# Designing a nanobody against a Mytilus LRP protein

The surface this nanobody covers is built around β-strands that display hydrophobic and aromatic side chains among charged ones, bordered by loops and a short helix. It belongs to low-density lipoprotein receptor-related protein 3/10/12 from Mytilus, and the sequence may represent only part of that protein.

Target: MLISIRPNTCPVGSTCMSEGETCDGTKDTNGCCGNMFCCTPIPTTTPHEVDCVCKDTCDRDGTDEEYVDINKGCSGNNTCCKPCSSTCGGSFNALMGSFTSPNYPSNYCNNQDCIYNITVEDGNTVLFNFTTIHLDDLNGMNPDFVKVYNAESIAERTFYAEYTGDHHAQIVTVPDNPSSNTVIVYFRSGDTLTNSGFQVTYKIIW

Starting nanobody: QVQLVETGGGLVQPGGSLRLSCTASGFTFDLYELTWYRQAPGKQRELVAVILGKIGWTNYTDSVRGRFTISRDNTKNMVYLQMNSLKPEDTAVYYCNVNNDDSWGQGTQVTVSS

Predicted complex (target, then binder):
């Protein structure tokens, strides 16, 4: 008989469970003997989400940058820290829609380049309503901004809109351009200082 | 103030190729909008190609689309323009620009003639 018995090494608060048992929490297949796994249950007395790392201060540098999720609670004086995503933006072809900066209404992360592409058939106008804009404008050399383009407006060194700082209910109209069927919203954040970001709706008018 | 140096221009035959380079120096900010412009004699400066962001959304003026390719090297703060299938109407001084800044380099002359 070739049985290797290893001690249970699950972290405190985790238990070894058999294959096929349901874990209401996080599974980890390391640390238990055989085909068992460590299960870390979701705390039933804490209203925070399972993907939080609860800390007194979130990490704000390097590849491990985190943001504070303002809609989640943690025990004690800790805050919900979530990892920043290296990807953002999107492609849109519906007659109307909405999108936000990353993490909205929580703060966006540093060093983000988010490109939102809206595809527009010839003869159509895009109307944007930036209902809320809160961008950091204190770093004048590396500003956080949101800009609205099409290919022709870039070529003429003009933008249909450019925002930093705080604004509300900004209406932007991008008229039909027969040379380009793409409207771009470009959000960029610098290397320091963040804010809650922006929220925008759009509709296509013909 | 940013210093821009364009290189790689020259005299080529129609149908030939050139690769332009732009080196940016003397700055402490991120490069998030990189462009190539050109100016033919007696004409205004016009956009040729653009890259937005480090992920690299690209666009081109119609007259060069499919023939020219813009690219960047994020580790060297360099931007390139690969120009293929060159035509006499591509003859111009070519300039790079960064972050829509008011600083300009000397440019590099491209001449396409038989």
């Amino acid at each position: 008989m070739l049985i290797s018995i290893r001690p249970n090494t699950c972290p405190v608060g985790s238990t070894c469970m058999s294959e096929g048992e349901t874990c209401d929490g996080t599974k980890d297949t390391n640390g238990c003997c055989g085909n068992m796994f460590c299960c870390t249950p979701i705390p039933t007395t804490t209203p925070h989400e399972v993907d939080c790392v609860c800390k007194d201060t979130c990490d704000r540098d390097g590849t491990d940058e985190e943001y504070v999720d303002i809609n989640k609670g943690c025990s004690g004086n800790n805050t919900c820290c979530k990892p920043c995503s290296s990807t953002c933006g999107g492609s849109f072809n519906a007659l109307m829609g909405s999108f936000t900066s990353p993490n909205y209404p929580s703060n966006y992360c540093n060093n983000q380049d988010c490109i939102y592409n809206i595809t527009v058939e010839d003869g159509n106008t895009v109307l944007f309503n930036f209902t809320t804009i809160h961008l950091d404008d204190l770093n004048g050399m590396n500003p956080d901004f949101v800009k609205v383009y099409n290919a022709e407006s870039i070529a003429e060194r003009t933008f249909y809109a450019e925002y930093t700082g705080d604004h509300h209910a900004q209406i932007v109209t991008v008229p039909d351009n027969p040379s380009s069927n793409t409207v771009i919203v470009y959000f960029r954040s610098g290397d320091t200082l963040t804010n809650s970001g922006f929220q925008v709706t759009y509709k296509i008018i013909w | 103030q940013v210093q821009l140096v364009e290189t790689g221009g020259g005299l080529v035959q129609p149908g030939g190729s050139l690769r332009l380079s732009c080196t940016a120096s003397g700055f402490t900010f991120d490069l998030y909008e990189l462009t190539w412009y050109r100016q033919a004699p007696g004409k205004q400066r016009e956009l040729v190609a653009v890259i937005l962001g480090k992920i690299g959304w690209t666009n081109y003026t119609d007259s060069v689309r499919g023939r020219f390719t813009i690219s960047r090297d994020n580790t060297k703060n360099m931007v390139y323009l690969q120009m293929n299938s060159l035509k006499p109407e591509d003859t111009a001084v070519y300039y790079c620009n960064v972050n829509n800044d008011d600083s300009w380099g000397q440019g590099t002359q491209v001449t396409v003639s038989s």

All structures and binding effects here come from computation, with nothing tested at the bench. Numbering runs sequentially along each chain, not by an antibody scheme.

Initially, the nanobody's CDR1 faces target F145, K147 and R188, its CDR2 lies over target I115 and I184, and its CDR3 meets target R157. Each step edits the nanobody and is compared with the baseline, the best design so far.

## Step 1: F29->G/K54->N

F29 in CDR1 only grazes target M141 and N142, while K54 in CDR2 makes a backbone hydrogen bond with target D113. The pair is predicted to strengthen binding and enters the baseline.

G29 and N54 keep those contacts. Elsewhere, binder N100 gains a hydrogen bond to the backbone of target R157, and binder W104 packs against that arginine. The nanobody may settle differently, but neither edit can be credited alone.

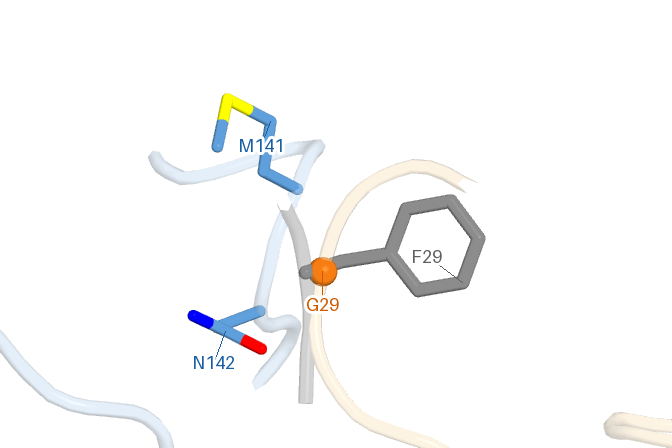
F29->G beside target M141 and N142, with the old side chain gray, the new orange and the target blue. Only one of the repeated predictions is pictured each time, with dashes for its possible hydrogen bonds; the discussion ignores those that don't recur across predictions.

## Step 2: Y32->R/E33->D

In CDR1, Y32 rests against target F145 and R188. E33 forms a salt bridge with target K147 and a hydrogen bond with target Y149. These edits are predicted to diminish binding sharply.

No reliable pose emerges. Arginine may be repelled by this basic patch, and aspartate may be too short to replace glutamate.

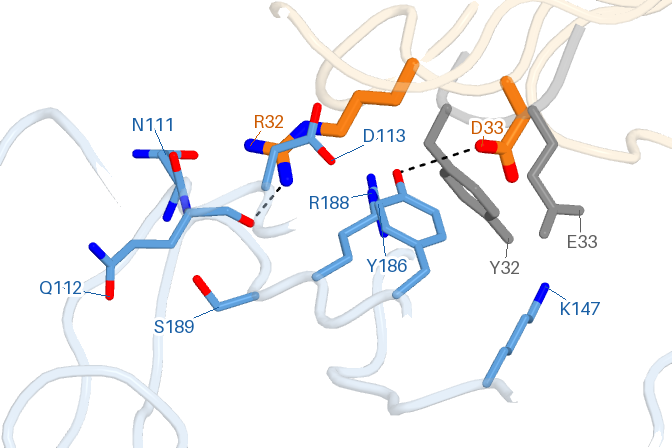
Y32->R/E33->D near target K147, Y186 and R188.

## Step 3: Y32->D

An acid replaces the ring lying against target F145 and R188. The edit is predicted to be neutral, so the baseline stays.

D32 still touches F145 and forms a salt bridge with R188. However, binder L52 loses target Y186, and binder N100 loses its bond to the backbone of target R157. Gains and losses plausibly cancel.

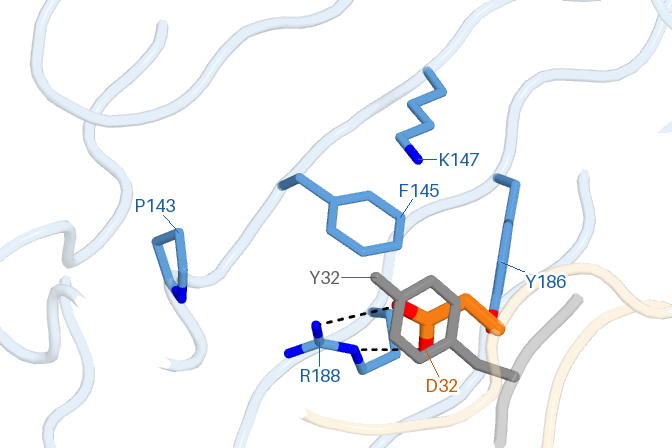
Y32->D with target F145, K147 and R188.

## Step 4: D30->L/Y32->S

D30 in CDR1 has a salt bridge to target R188 and a backbone hydrogen bond with target N142, while Y32 lies against F145 and R188. The combination is predicted to weaken binding.

L30 keeps the backbone bond but merely packs against R188, and S32 touches target Y186 instead. Leaving the arginine without its acidic partner is one likely cost.

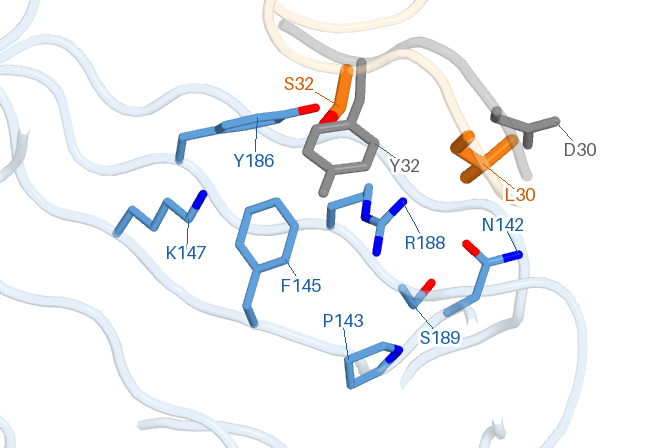
D30->L/Y32->S among target N142, F145, Y186 and R188.

## Step 5: Y32->E/E33->D

Y32 contacts target F145 and R188, and E33 reaches target K147 and Y149. Changing both is predicted to be strongly deleterious.

The complex cannot be placed with confidence. Position 32 has the opposite charge from step 2, so suspicion falls on the shared shortening of E33, although that edit is never tested alone.

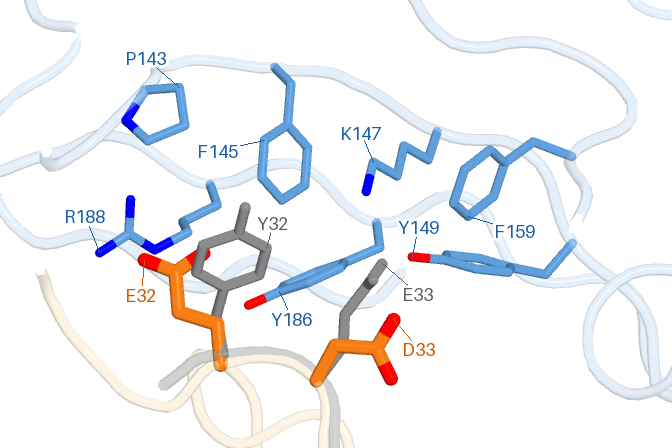
Y32->E/E33->D laid onto the baseline pose, near target F145, K147, Y149 and R188.

## Step 6: N100->D

N100 in CDR3 packs against target R157 and hydrogen-bonds with it, backbone included. Aspartate here is predicted to weaken binding greatly.

No dependable pose remains. An acid beside arginine looks attractive, but asparagine's amide can donate a hydrogen bond to a backbone carbonyl and a carboxylate cannot, which may matter here.

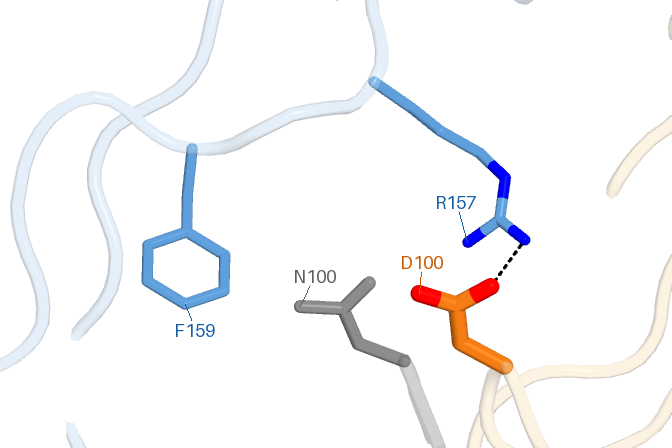
N100->D beside target R157 and F159.

## Step 7: L52->Q/G53->E

In CDR2, L52 sits against target I115 and Y186, and G53 brushes target D113 and Y186. The pair is predicted to diminish binding severely.

The binding mode becomes uncertain. Glutamine may suit the hydrophobic surface poorly, while glutamate adds bulk and negative charge near D113.

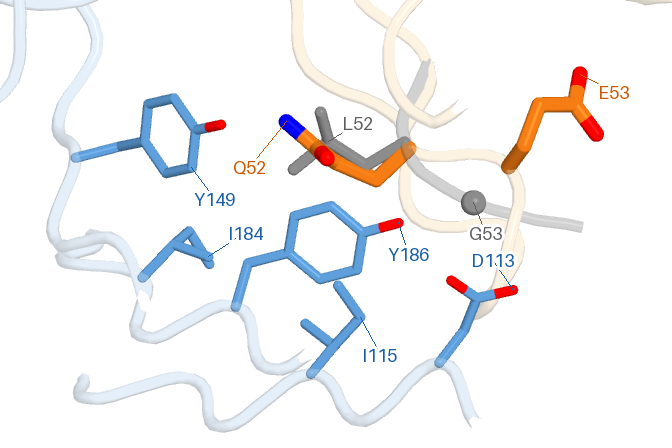
L52->Q/G53->E laid onto the baseline pose, near target D113, I115 and Y186.

## Step 8: W57->I/N100->D

W57 in CDR2 covers target I115 and I184 and hydrogen-bonds to target N117, while N100 holds target R157. Together, the edits are predicted to be highly deleterious.

There is no trustworthy pose. N100->D does this by itself, so we learn little about isoleucine at 57.

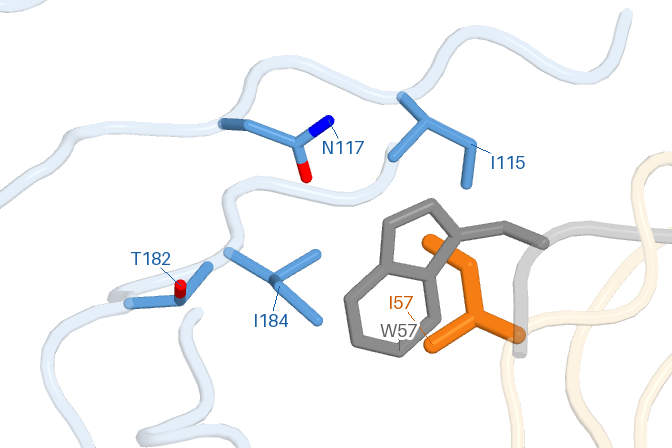
W57->I near target I115, N117 and I184.

## Step 9: Y32->D/E33->F

The ring against target F145 and R188 becomes an acid, and the acid facing target K147 and Y149 becomes a ring. This exchange is predicted to weaken binding drastically.

The pose is unresolved. Since Y32->D alone is neutral, E33->F is the likely cause: phenylalanine can form neither the salt bridge nor the hydrogen bond.

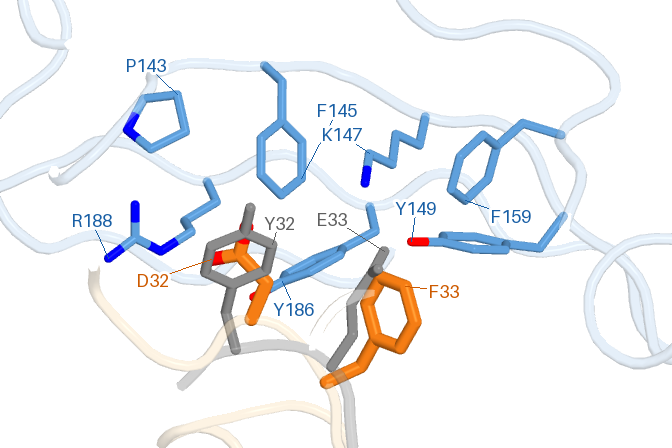
Y32->D/E33->F laid onto the baseline pose, near target F145, K147, Y149 and R188.

## Step 10: L52->P

Proline replaces the leucine contacting target I115 and Y186. It is predicted to diminish binding heavily.

No convincing complex forms. Proline has less reach and restricts the backbone, so it may distort CDR2.

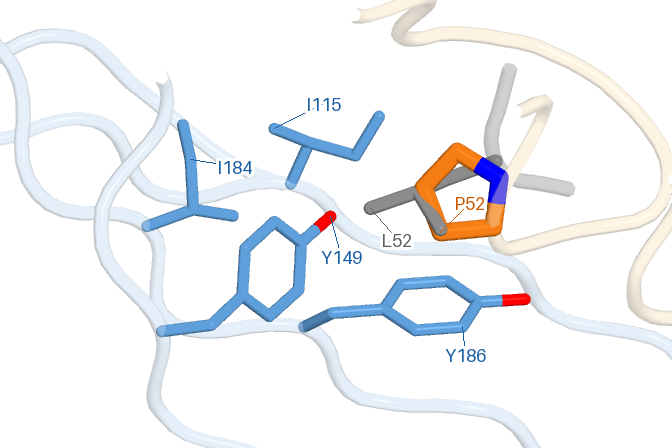
L52->P facing target I115, Y149 and Y186.

## Step 11: Y32->D/W57->T

Y32 leans on target F145 and R188, and W57 spans target I115, I184 and N117. Replacing both is predicted to be very deleterious.

The pose is again uncertain. Comparison with step 3 points to W57->T, probably because threonine cannot cover the isoleucines as the broad indole does.

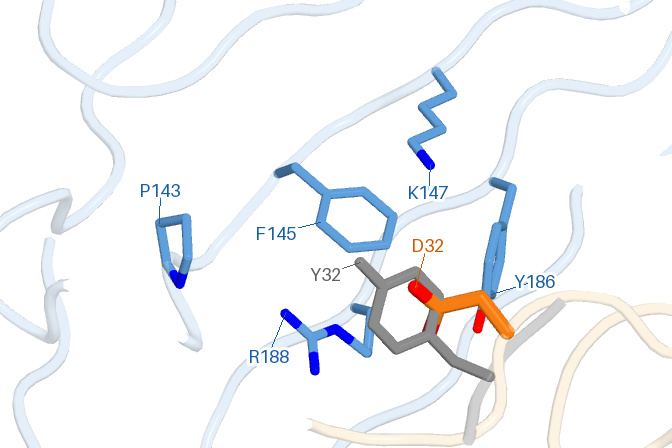
Y32->D near target F145, Y186 and R188.

## Step 12: L52->W

The leucine against target I115 and Y186 becomes a large aromatic. Tryptophan is predicted to weaken binding substantially.

No pose is well supported. Taken with the proline result, this suggests that the site needs a particular size and shape as well as hydrophobicity.

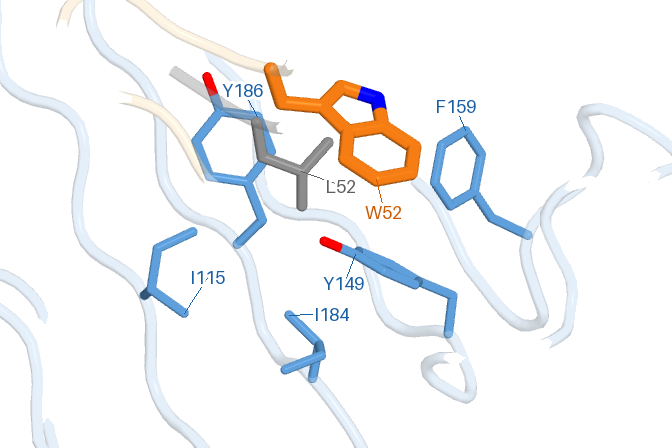
L52->W among target I115, Y149, I184 and Y186.

## Step 13: T28->R/G53->F

T28 in CDR1 lightly touches target M141, and G53 skims target D113 and Y186. Enlarging both is predicted to diminish binding greatly.

The nanobody finds no clear placement. There may be no room for a ring at 53, though the arginine could also contribute.

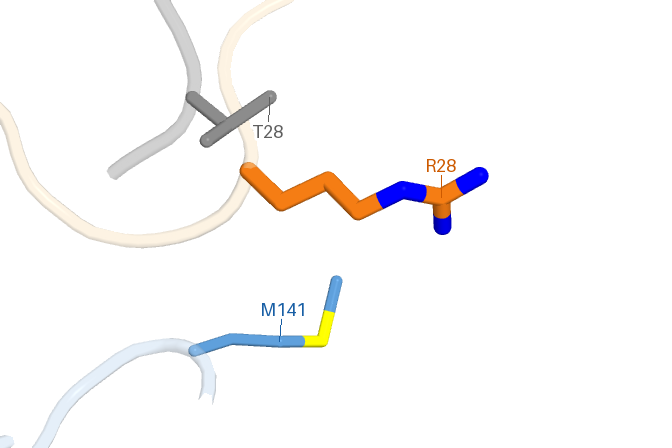
T28->R beside target M141.

## Step 14: T28->N/N54->K

T28 has only glancing contact with target M141, and N54 has the backbone bond with target D113. The pair is predicted to boost binding and joins the baseline.

N28 now packs against M141, while the restored K54 keeps the backbone bond. Closer packing may help, as may positive charge near D113, but the edits are not separated.

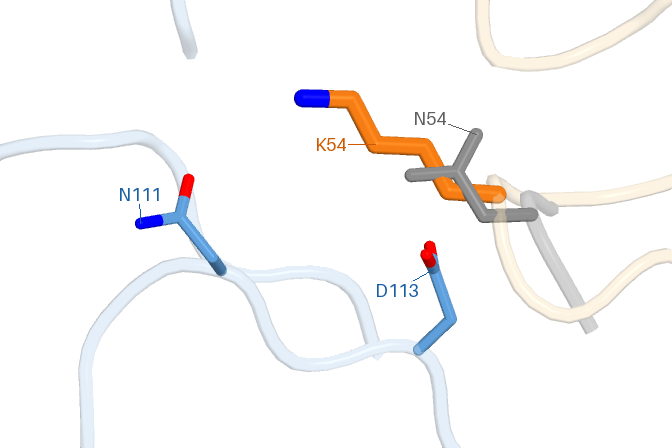
N54->K near target N111 and D113.

## Step 15: K54->H

Histidine replaces the lysine that has a backbone bond with target D113. The edit is predicted to be deleterious.

That bond survives, so the contacts do not explain the result.

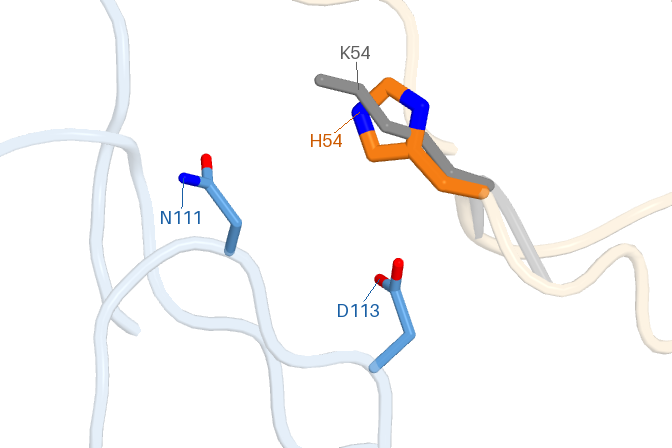
K54->H near target N111 and D113.

## Step 16: K54->A/N100->D

K54 meets target D113, and N100 hydrogen-bonds with target R157. These edits are predicted to weaken binding by a wide margin.

A54 keeps its backbone bond. D100 forms a salt bridge with R157 but loses the asparagine's hydrogen bonds. Binder Y37 and G53 also lose bonds to target I154 and Y186, respectively. As step 6 suggests, charge pairing seems a poor substitute for the amide, though alanine may share the blame.

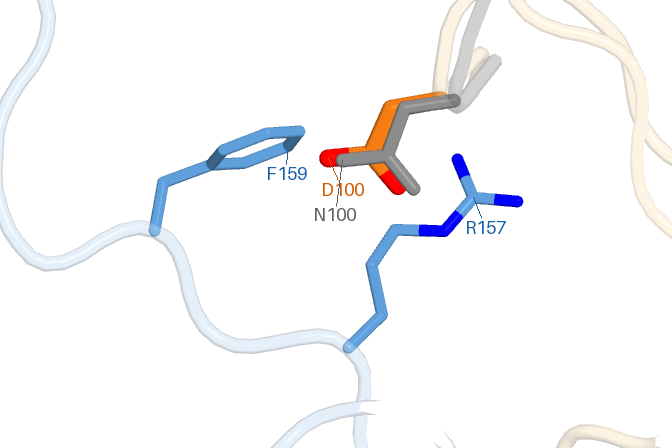
N100->D with target R157 and F159.

## Step 17: Y32->D

Y32 still lies against target F145 and R188, but the baseline now carries N28 and K54. Here the edit is predicted to be beneficial, and it is kept.

D32 retains F145 and joins binder D30 in pairing with R188. D30 gains a hydrogen bond to target N142, and binder Y37 gains one to the backbone of target A155, while some contacts with Y186 and R157 are lost. The changes resemble those in step 3 and do not clearly explain the different outcome, which apparently depends on the surrounding sequence.

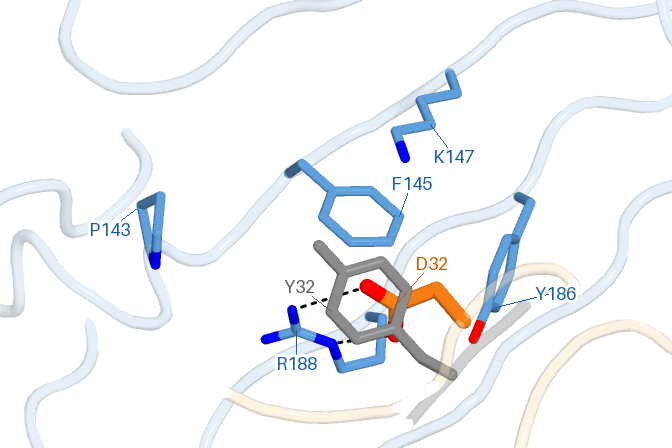
Y32->D beside target F145, K147 and R188.

## Step 18: G29->I/G53->F

G29 just reaches target M141 and N142, and G53 lies near target D113 and Y186. Filling both positions is predicted to be severely deleterious.

No credible pose results. Position 29 held phenylalanine at the start, so crowding at 53 seems the likelier cause, without being isolated.

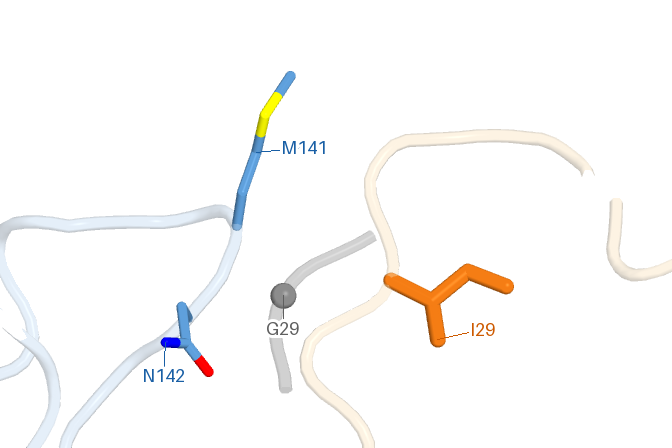
G29->I laid onto the baseline pose, beside target M141 and N142.

## What this target wants

The best design comes from step 17 and carries T28->N/F29->G/Y32->D. Its interface is modelled with confidence, and it is predicted to bind much more strongly than the starting nanobody.

Final nanobody: QVQLVETGGGLVQPGGSLRLSCTASGFNGDLDELTWYRQAPGKQRELVAVILGKIGWTNYTDSVRGRFTISRDNTKNMVYLQMNSLKPEDTAVYYCNVNNDDSWGQGTQVTVSS

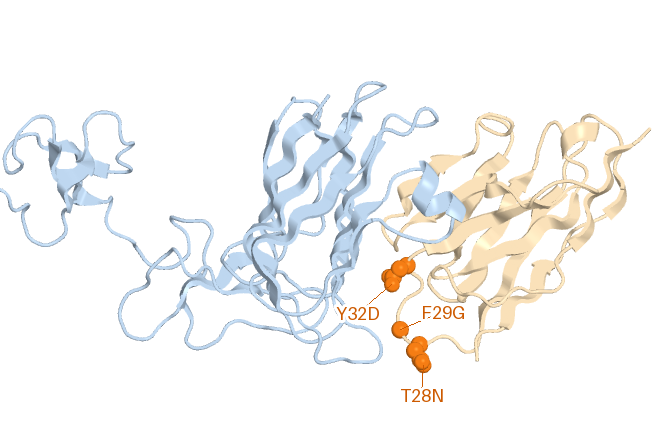
The final complex, with the target pale blue, the nanobody pale orange and side chains that differ from the start as orange spheres.

The predictions favor an acidic CDR1. D30 and D32 pair with target R188, with D32 helping only in the background containing N28 and K54. E33 reaches target K147 and Y149, apparently needing both its charge and its length.

In CDR2, they favor a medium aliphatic, L52, and a broad aromatic, W57, over target I115, Y149 and I184. Glycine at 53 and lysine at 54 fit beside target D113.

At target R157, they favor the neutral amide of N100. Binder D101, D102 and W104 also contact this arginine, while Y37, L47 and V50 engage the target helix at I154 and A155, though none of these was varied.

The predictions argue against aspartate at 100, proline or tryptophan at 52, and histidine at 54. On the weaker evidence of paired edits, they also discourage removing the acid at 30, changing E33, enlarging G53 or shrinking W57.